# Side-chain changes in a nanobody against a DUF386 protein

The target is a DUF386 domain-containing protein from Negativicutes, possibly a single domain of it: MIYGNIHQQETYEFLPAAIRRCLTFARTPEFAALATGSHPIEGKECFVNIASYTTKPEAECSWEAHKDYLDIHILSEGSEYIDIAFLENMKLGAYHKDSDYQEVTGKSQARVLLQPGDFLICFPEDGHKPGIAAETPAPLKKGIFKVRI

The starting binder is a 124-residue nanobody: QVQLVESGGGLVQAGGSLKVSCAASGRSVSKLDFAWFRQAPGKEREFVSGIRRNHMEFYADSVKGRFTISRDNTKNTVSLQMDSLKPEDTAVYYCAAKRFSPQFFADADDADYWGQGTQVTVSS

In silico complex, binder last:
């Protein structure tokens, strides 16, 4: 997993071109203005899910992981904690291939704060629990970029 | 085949609250994502709120903070609690479902199943 900020452009030039393209798009006003829902960037190879929701207490949030796609979580409004853990330290439940959703349970190893412009890249080995309220439940808007592996 | 049946619509004064519900039945209902759409007279059907099987929920900007979607995977029901209602919320509310995908369900053209709709009227 890689935790960073979209405005540190030179720092992340080592990343694969598909990921850098997502970070470049995230710097634009067009990204911040996207409506809730799914938006293609390169068909099913790369797209972004735009979500608006209210953060919740950690106990009400769910662990997840993905096999076919990596995630790039980038906030445009509000804030959230994302709990993270290496998937090898977690208990795996069912894998739902059609949604690319791995059920995961276990203990958190670390927690990151995402604010507007911050990102978290989650690879297939990275369990993550997003949507955790930083203080009290509050609204946010974010993009979840999906890049096919 | 999947059937979606909405209920709970009605007349309410501005500032009031209303809950609409959707009962899903049929084969493979456990493998569906759900959304609410609405259509006002003379307008196109628009996205209101969506919910995935893992209870991830998301909202159109116009309703964020006022509406709450939930699902009960045991009863196969989806509910939309609508608070702080405004006259512009007046519409027919449709429950919709889509088979699982990595893409979030918020485009009406992606729906696999539709309910018949329930009328919500908000008086000023």
């Amino acid at each position: 997993m890689i935790y960073g900020n979209i405005h540190q452009q030179e720092t992340y030039e080592f990343l694969p071109a598909a990921i850098r393209r997502c970070l470049t798009f995230a710097r634009t006003p067009e990204f911040a203005a996207l409506a809730t829902g799914s938006h293609p960037i390169e068909g099913k190879e790369c797209f972004v899910n735009i979500a608006s929701y209210t953060t919740k207490p950690e106990a009400e949030c769910s662990w997840e992981a993905h096999k076919d796609y990596l995630d790039i979580h980038i906030l445009s409004e509000g804030s959230e904690y994302i709990d993270i853990a290496f998937l090898e330290n977690m208990k795996l439940g069912a894998y739902h291939k059609d949604s690319d959703y791995q059920e995961v349970t276990g203990k958190s190893q670390a927690r990151v704060l995402l604010q507007p412009g911050d990102f978290l890249i989650c690879f297939p080995e990275d369990g993550h629990k997003p949507g955790i309220a930083a203080e009290t439940p509050a609204p946010l808007k974010k993009g979840i970029f999906k890049v096919r592996i | 085949q999947v059937q979606l049946v909405e209920s709970g619509g009605g007349l309410v004064q501005a500032g009031g609250s209303l809950k609409v519900s959707c009962a899903a039945s049929g084969r493979s209902v456990s493998k569906l994502d759900f959304a609410w759409f609405r259509q006002a007279p003379g307008k196109e059907r628009e996205f209101v709120s969506g919910i995935r099987r893992n209870h991830m929920e998301f909202y159109a900007d116009s309703v964020k903070g006022r509406f709450t979607i939930s699902r009960d995977n045991t009863k196969n029901t989806v509910s939309l609690q609508m608070d702080s209602l405004k006259p512009e919320d007046t519409a027919v509310y449709y429950c919709a479902a889509k088979r699982f995908s990595p893409q979030f369900f918020a485009d009406a053209d992606d729906a696999d199943y539709w309910g018949q709709g329930t009328q919500v009227t908000v008086s000023s």

Numbering runs sequentially along each chain rather than by an antibody scheme. All structures and binding effects are computed, not measured.

The site centres on the target strand carrying Phe47, Asn49, Ala51, Ser52 and Tyr53. Around it lie target Thr36 and Lys56 in loops, and Asp98 and Ser99 in a helix. The binder's CDR2 meets the Ser52 end of this strand, while CDR3 covers the Asn49 end and reaches the helix. Each variant is built on the best design so far, called the baseline, and compared with it.

## Asn54 to Arg

The binder is changed by Asn54 to Arg in CDR2, and what follows for predicted binding is impairment. Asparagine lies against target Tyr101 and hydrogen-bonds to it. Arginine keeps the contact but trades the bond for a salt bridge with target Glu103. Its long, flexible side chain may cost more to immobilize than the charge pair repays. Asn54 stays.

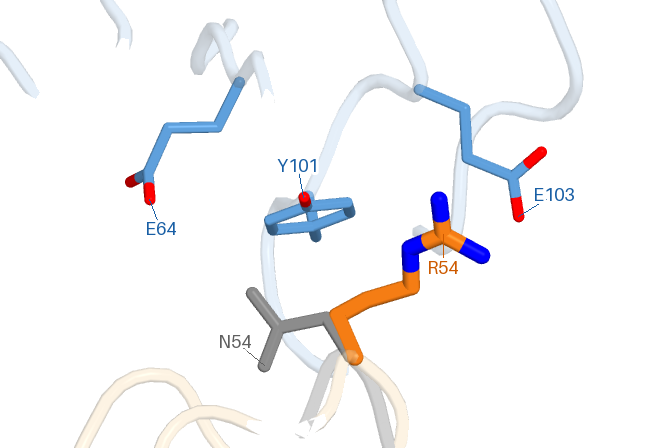
Binder Asn54 to Arg, with the old side chain gray, the new one orange, and target Glu64, Tyr101 and Glu103 blue. Each close-up shows one of several predicted models, with close polar atoms joined by dashes; a bond that most other predictions lack is treated as absent in the text.

## Phe58 to Tyr, Phe100 to Ser and Phe104 to Arg

Together, these changes push predicted binding far downward, and the complex cannot be modelled reliably. In the baseline, binder Phe58 rests on target Thr36 and Ala51, binder Phe100 on target Asp98 and Ser99, and binder Phe104 on target Asn49, Ala51 and Ile144. Lost hydrophobic cover or a charge in a largely nonpolar patch could be responsible, but the effects cannot be separated. None is kept.

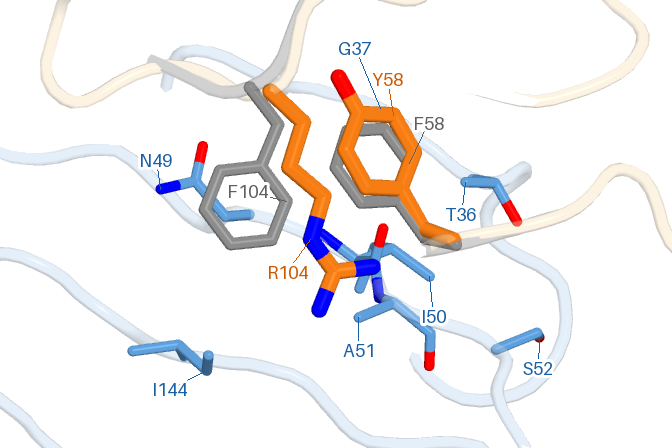
Binder Phe104 to Arg and Phe58 to Tyr, laid onto the baseline pose near target Thr36, Asn49, Ala51 and Ile144.

## Phe104 to Trp

Predicted affinity following Phe104 to Trp in CDR3 turns out lower. Tryptophan retains the backbone hydrogen bond to target Asn49 and touches the same residues, but binder Phe58 loses contact with target Ala51. The larger ring probably crowds this space without reaching anything new. The baseline stands.

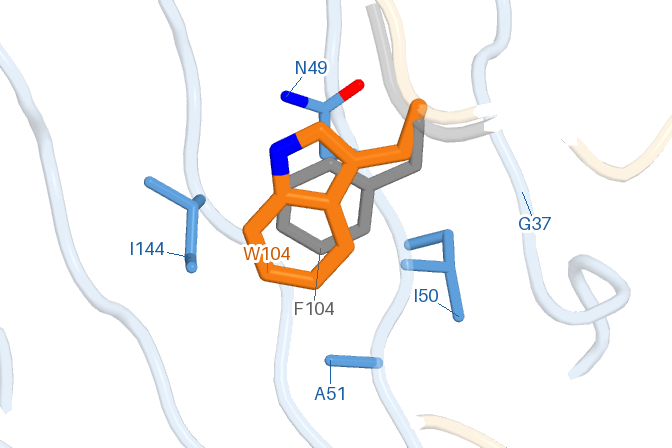
Binder Phe104 to Trp beside target Asn49, Ala51 and Ile144.

## Tyr59 to Gln, Phe100 to Arg and Gln103 to Met

These changes have essentially no net effect on predicted binding. Binder Gln59 keeps the backbone hydrogen bonds to target Thr36 and Ser52 but gives up contact with target Tyr53. Binder Arg100 adds a salt bridge to target Asp98 and reaches target His96, while binder Met103 lies against target Ser38 and Phe47 as glutamine does. Gains and losses may cancel, and the variant is set aside.

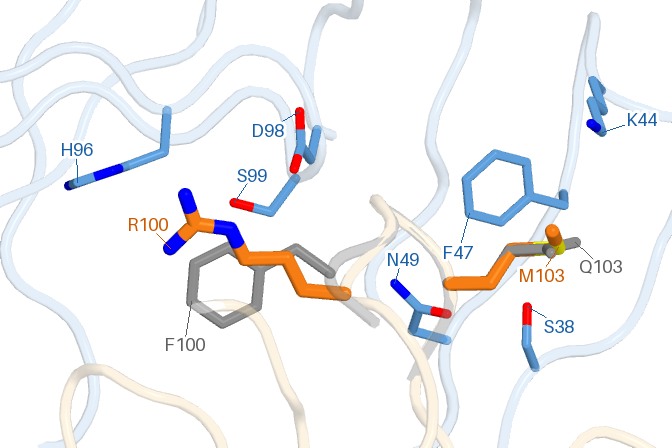
Binder Phe100 to Arg and Gln103 to Met, with target Ser38, Phe47, His96, Asp98 and Ser99.

## Ser101 to Gly, Pro102 to Leu and Gln103 to Arg

This set of CDR3 changes pushes predicted binding downward. Binder Leu102 keeps proline's contacts and adds a backbone hydrogen bond to target Asp98, and binder Asp61 gains a salt bridge to target Lys141. However, binder Arg103 leaves target Phe47, binder Phe100 leaves target Asp98, and binder Asn54 loses its hydrogen bond. Adding glycine while removing proline plausibly loosens the loop. The baseline is retained.

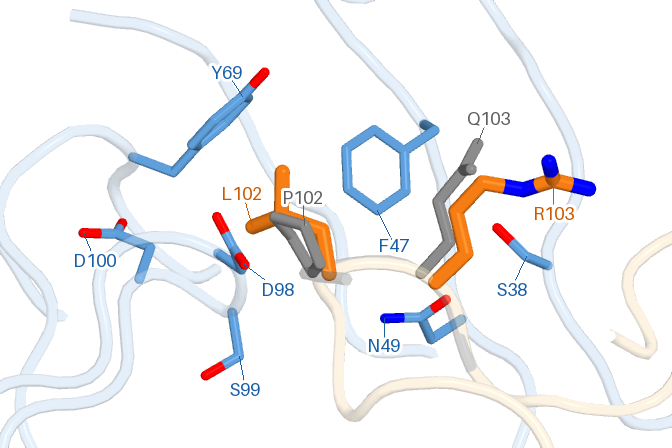
Binder Pro102 to Leu and Gln103 to Arg near target Ser38, Phe47, Tyr69 and Asp98.

## Phe58 to Val, Ser101 to Tyr and Ala106 to Pro

Predicted affinity following these changes turns out far lower, with no dependable placement of the binder. Valine offers less surface than phenylalanine to target Thr36 and Ala51. Binder Ser101 only grazes target Asp98 and Ser99, and binder Ala106 only grazes target Thr36 and Gly37, but a bulky ring or a proline could reshape CDR3. No single cause can be assigned, and all are discarded.

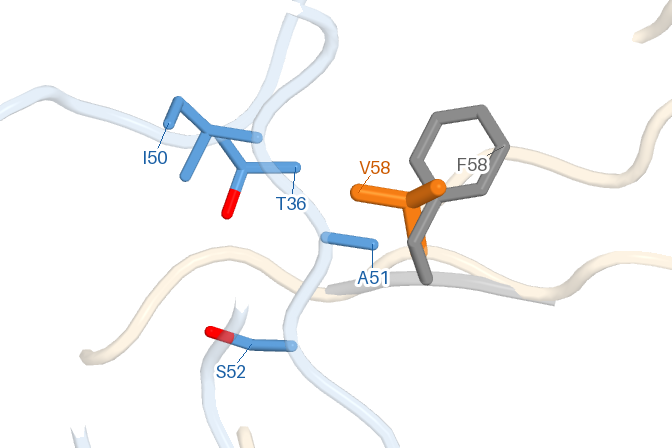
Binder Phe58 to Val, laid onto the baseline pose beside target Thr36, Ala51 and Ser52.

## Glu57 to Leu, Ser101 to Lys and Phe104 to Tyr

What follows these changes is a large impairment of predicted binding. Binder Leu57 cannot form glutamate's salt bridge with target Lys56, and binder Lys101 hardly engages nearby target Asp98. Binder Tyr104 shifts from target Ile144 toward Gly37. Elsewhere, binder Arg53 gains a hydrogen bond to target His96, while binder Asn54, Tyr59 and Phe100 each lose an interaction. The missing charge pair is one plausible contributor. The baseline stays.

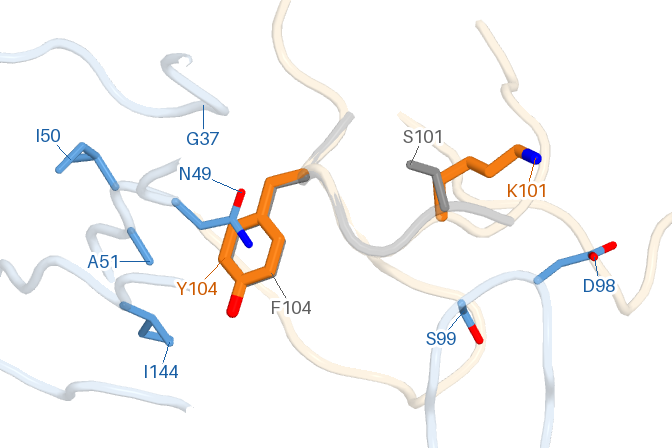
Binder Phe104 to Tyr and Ser101 to Lys, with target Gly37, Asn49, Ala51, Asp98 and Ser99.

## Arg52 to Lys, Ser101 to Asp and Pro102 to Tyr

This combination pushes predicted binding sharply downward and leaves the binder's position uncertain. In the baseline, binder Arg52 merely brushes target Ser99, whereas binder Pro102 nestles among target Phe47, Tyr69 and Ser99. Tyrosine may not fit there, and binder Asp101 may repel target Asp98, though neither idea is tested alone. Nothing carries forward.

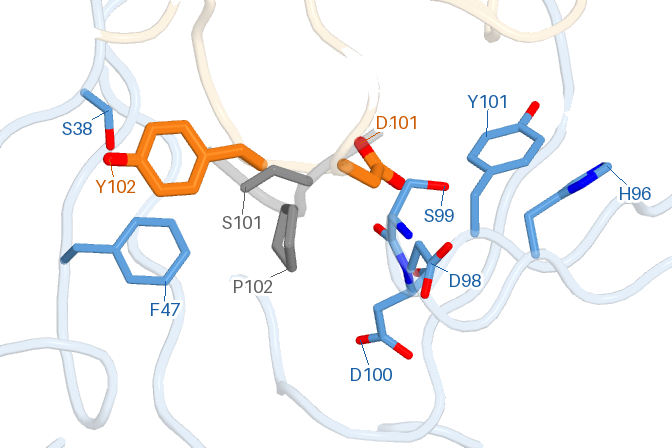
Binder Pro102 to Tyr and Ser101 to Asp, laid onto the baseline pose near target Phe47, Asp98 and Ser99.

## Phe104 to Leu

Predicted affinity following Phe104 to Leu turns out higher. Leucine preserves the backbone hydrogen bond to target Asn49 and the contacts with target Asn49 and Ala51, exchanging target Ile144 for Gly37. The gain comes despite binder Asn54 losing its hydrogen bond to target Tyr101. Since tryptophan fares worse, this space appears to suit a compact hydrophobic group. This variant becomes the baseline.

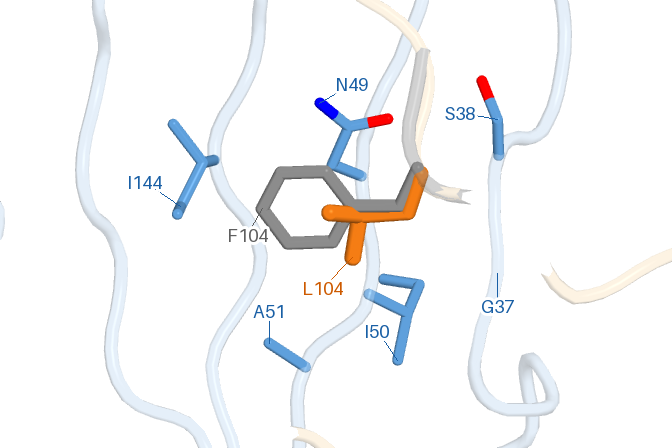
Binder Phe104 to Leu among target Gly37, Asn49, Ala51 and Ile144.

## Gln103 to Arg

The binder is changed by Gln103 to Arg, with essentially no net effect on predicted binding. Arginine keeps contact with target Ser38 and Phe47 and adds a hydrogen bond to that serine. At the surface, such a bond may simply replace one to water. Gln103 stays.

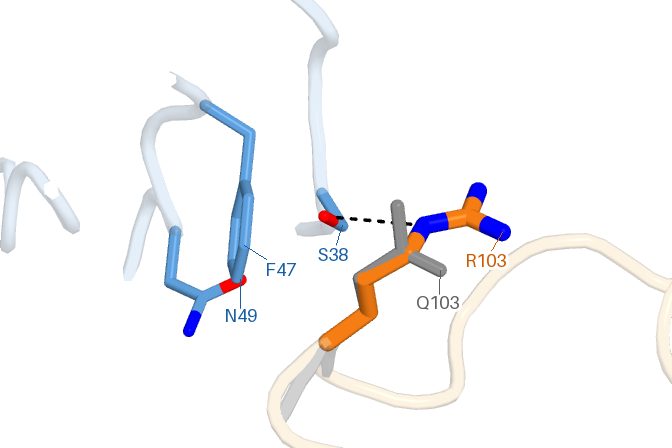
Binder Gln103 to Arg beside target Ser38, Phe47 and Asn49.

## Phe58 to Asn

Changing Phe58 to Asn in CDR2 pushes predicted binding far downward. Asparagine still touches target Thr36, reaches target Ala51 and hydrogen-bonds to the backbone of target Ser52, but binder Leu104 loses its hold on target Ala51. The contacts alone do not explain so large a drop. The ring may shield the interface from water or support CDR3 in a way a small amide cannot. Phe58 is retained.

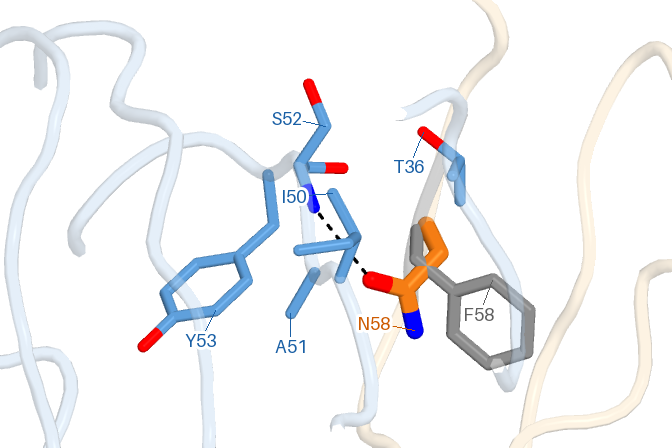
Binder Phe58 to Asn near target Thr36, Ala51 and Ser52.

## Ser101 to Gly

Predicted affinity following Ser101 to Gly turns out lower. Both residues only graze target Asp98 and Ser99, and binder Arg53 even gains a salt bridge to target Glu103. The likelier cause is therefore glycine's flexibility, which makes CDR3 costlier to hold in shape. Ser101 stays.

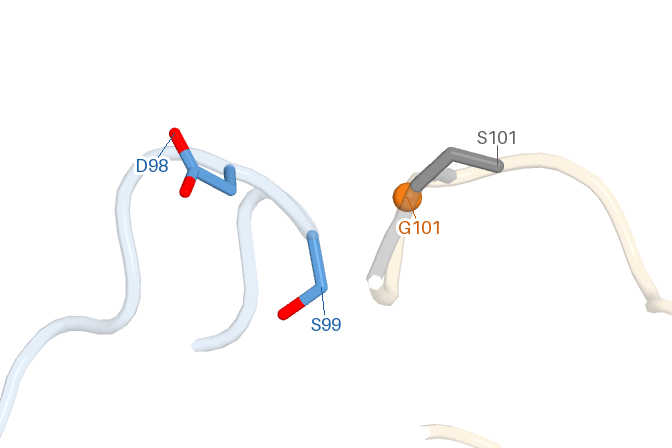
Binder Ser101 to Gly next to target Asp98 and Ser99.

## Arg53 to Met, Met56 to Phe and Phe58 to Tyr

What follows these CDR2 changes is an enhancement of predicted binding. Binder Arg53 has no persistent partner in the baseline, whereas methionine settles against target His96. Binder Met56 only skims target Ala51 and Ile144, whereas phenylalanine sits against target Ala51 and Tyr53. Binder Tyr58 keeps a ring on target Thr36. Added nonpolar contact is a reasonable explanation, though no change earns the credit alone. All three enter the baseline.

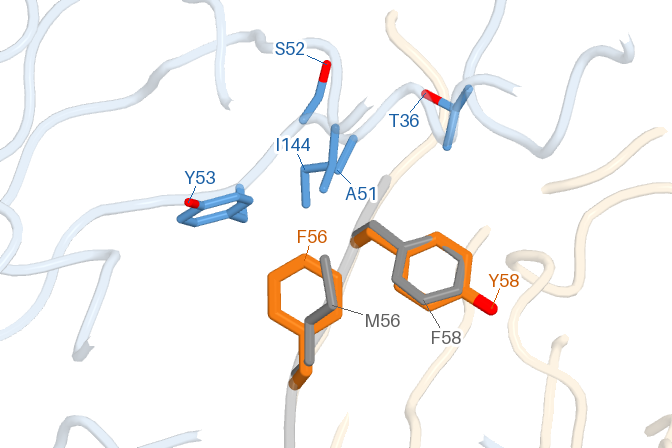
Binder Phe58 to Tyr and Met56 to Phe, with target Thr36, Ala51 and Tyr53.

## Ser101 to Ala

Changing Ser101 to Ala leaves predicted binding about where it is. Alanine is as marginal to target Asp98 and Ser99 as serine, although binder Tyr59 regains contact with target Tyr53. Read beside the glycine result, this suggests that a small side chain steadies the loop and the hydroxyl is dispensable. The baseline keeps serine.

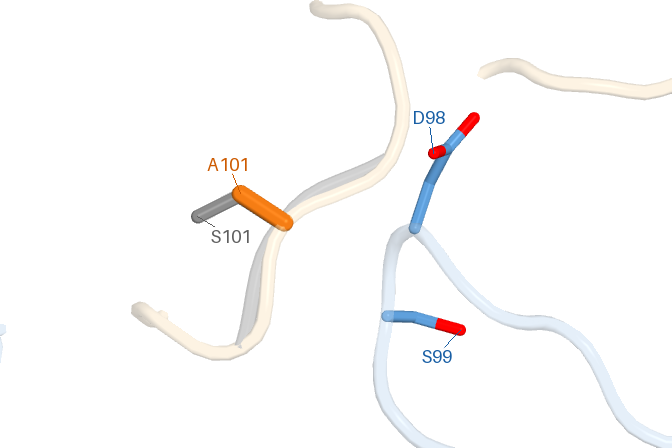
Binder Ser101 to Ala next to target Asp98 and Ser99.

## Tyr59 to Phe

Predicted affinity following Tyr59 to Phe turns out essentially unchanged. This CDR2 residue hydrogen-bonds to target Thr36 and Ser52 through its backbone, so removing the ring's hydroxyl leaves those bonds intact. Tyr59 stays.

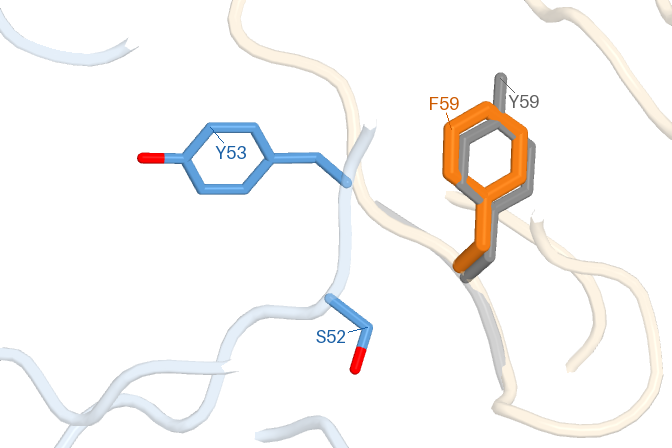
Binder Tyr59 to Phe beside target Ser52 and Tyr53.

## Glu57 to Thr

The binder is changed by Glu57 to Thr, and what follows for predicted binding is impairment. Short, neutral threonine loses the salt bridge to target Lys56 and only brushes target Ser52 and Tyr53. The charge pair thus appears to matter, consistent with the earlier variant carrying leucine here. Glu57 is kept.

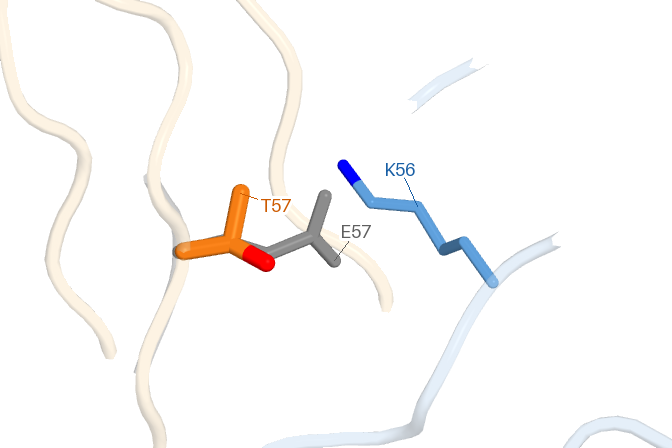
Binder Glu57 to Thr with target Lys56.

## The resulting design

The best design combines Phe104 to Leu with Arg53 to Met, Met56 to Phe and Phe58 to Tyr: QVQLVESGGGLVQAGGSLKVSCAASGRSVSKLDFAWFRQAPGKEREFVSGIRMNHFEYYADSVKGRFTISRDNTKNTVSLQMDSLKPEDTAVYYCAAKRFSPQLFADADDADYWGQGTQVTVSS

It is predicted to bind far better than the starting nanobody, and its interface is modelled with confidence. The binder's framework also takes part: its Phe47 touches target Thr36, its Asp61 hydrogen-bonds to target Ser52, and its Lys64 forms a salt bridge with target Glu77.

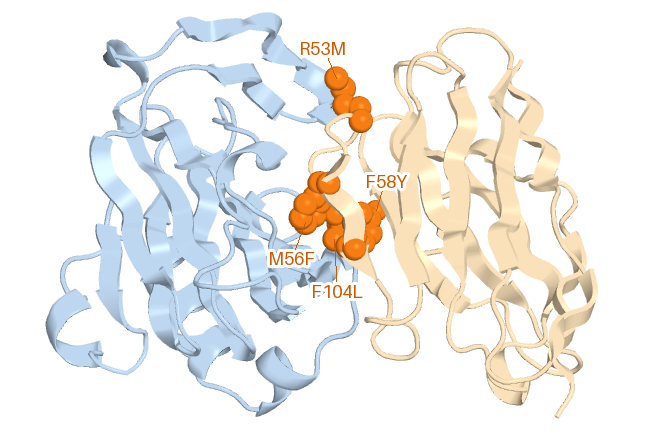
The final complex, with the target pale blue, the binder pale orange, and side chains that differ from the start as orange spheres.

## What this target wants from a binder

The predictions favor well-fitted nonpolar cover around target Thr36, Gly37 and Ala51. That means an aromatic ring at binder position 58 and a compact hydrophobic residue, leucine, at 104. Binder Phe56 against target Tyr53 and binder Met53 against target His96 are favored as part of a group that includes binder Tyr58.

The polar anchors are binder Glu57, paired with target Lys56, and backbone hydrogen bonds from binder position 59 to target Thr36 and Ser52 and from binder positions 102 and 104 to target Asn49. In CDR3, the predictions support a small serine or alanine at 101. Binder Pro102 is prudent to keep, although it is never changed alone. Binder positions 59 and 103 tolerate some variation.

The predictions disfavor binder Asn58, Trp104, Gly101 and Arg54, and loss of the negative charge at 57. A new hydrogen bond or salt bridge is no assurance of tighter predicted binding here, since several variants gain one without improving.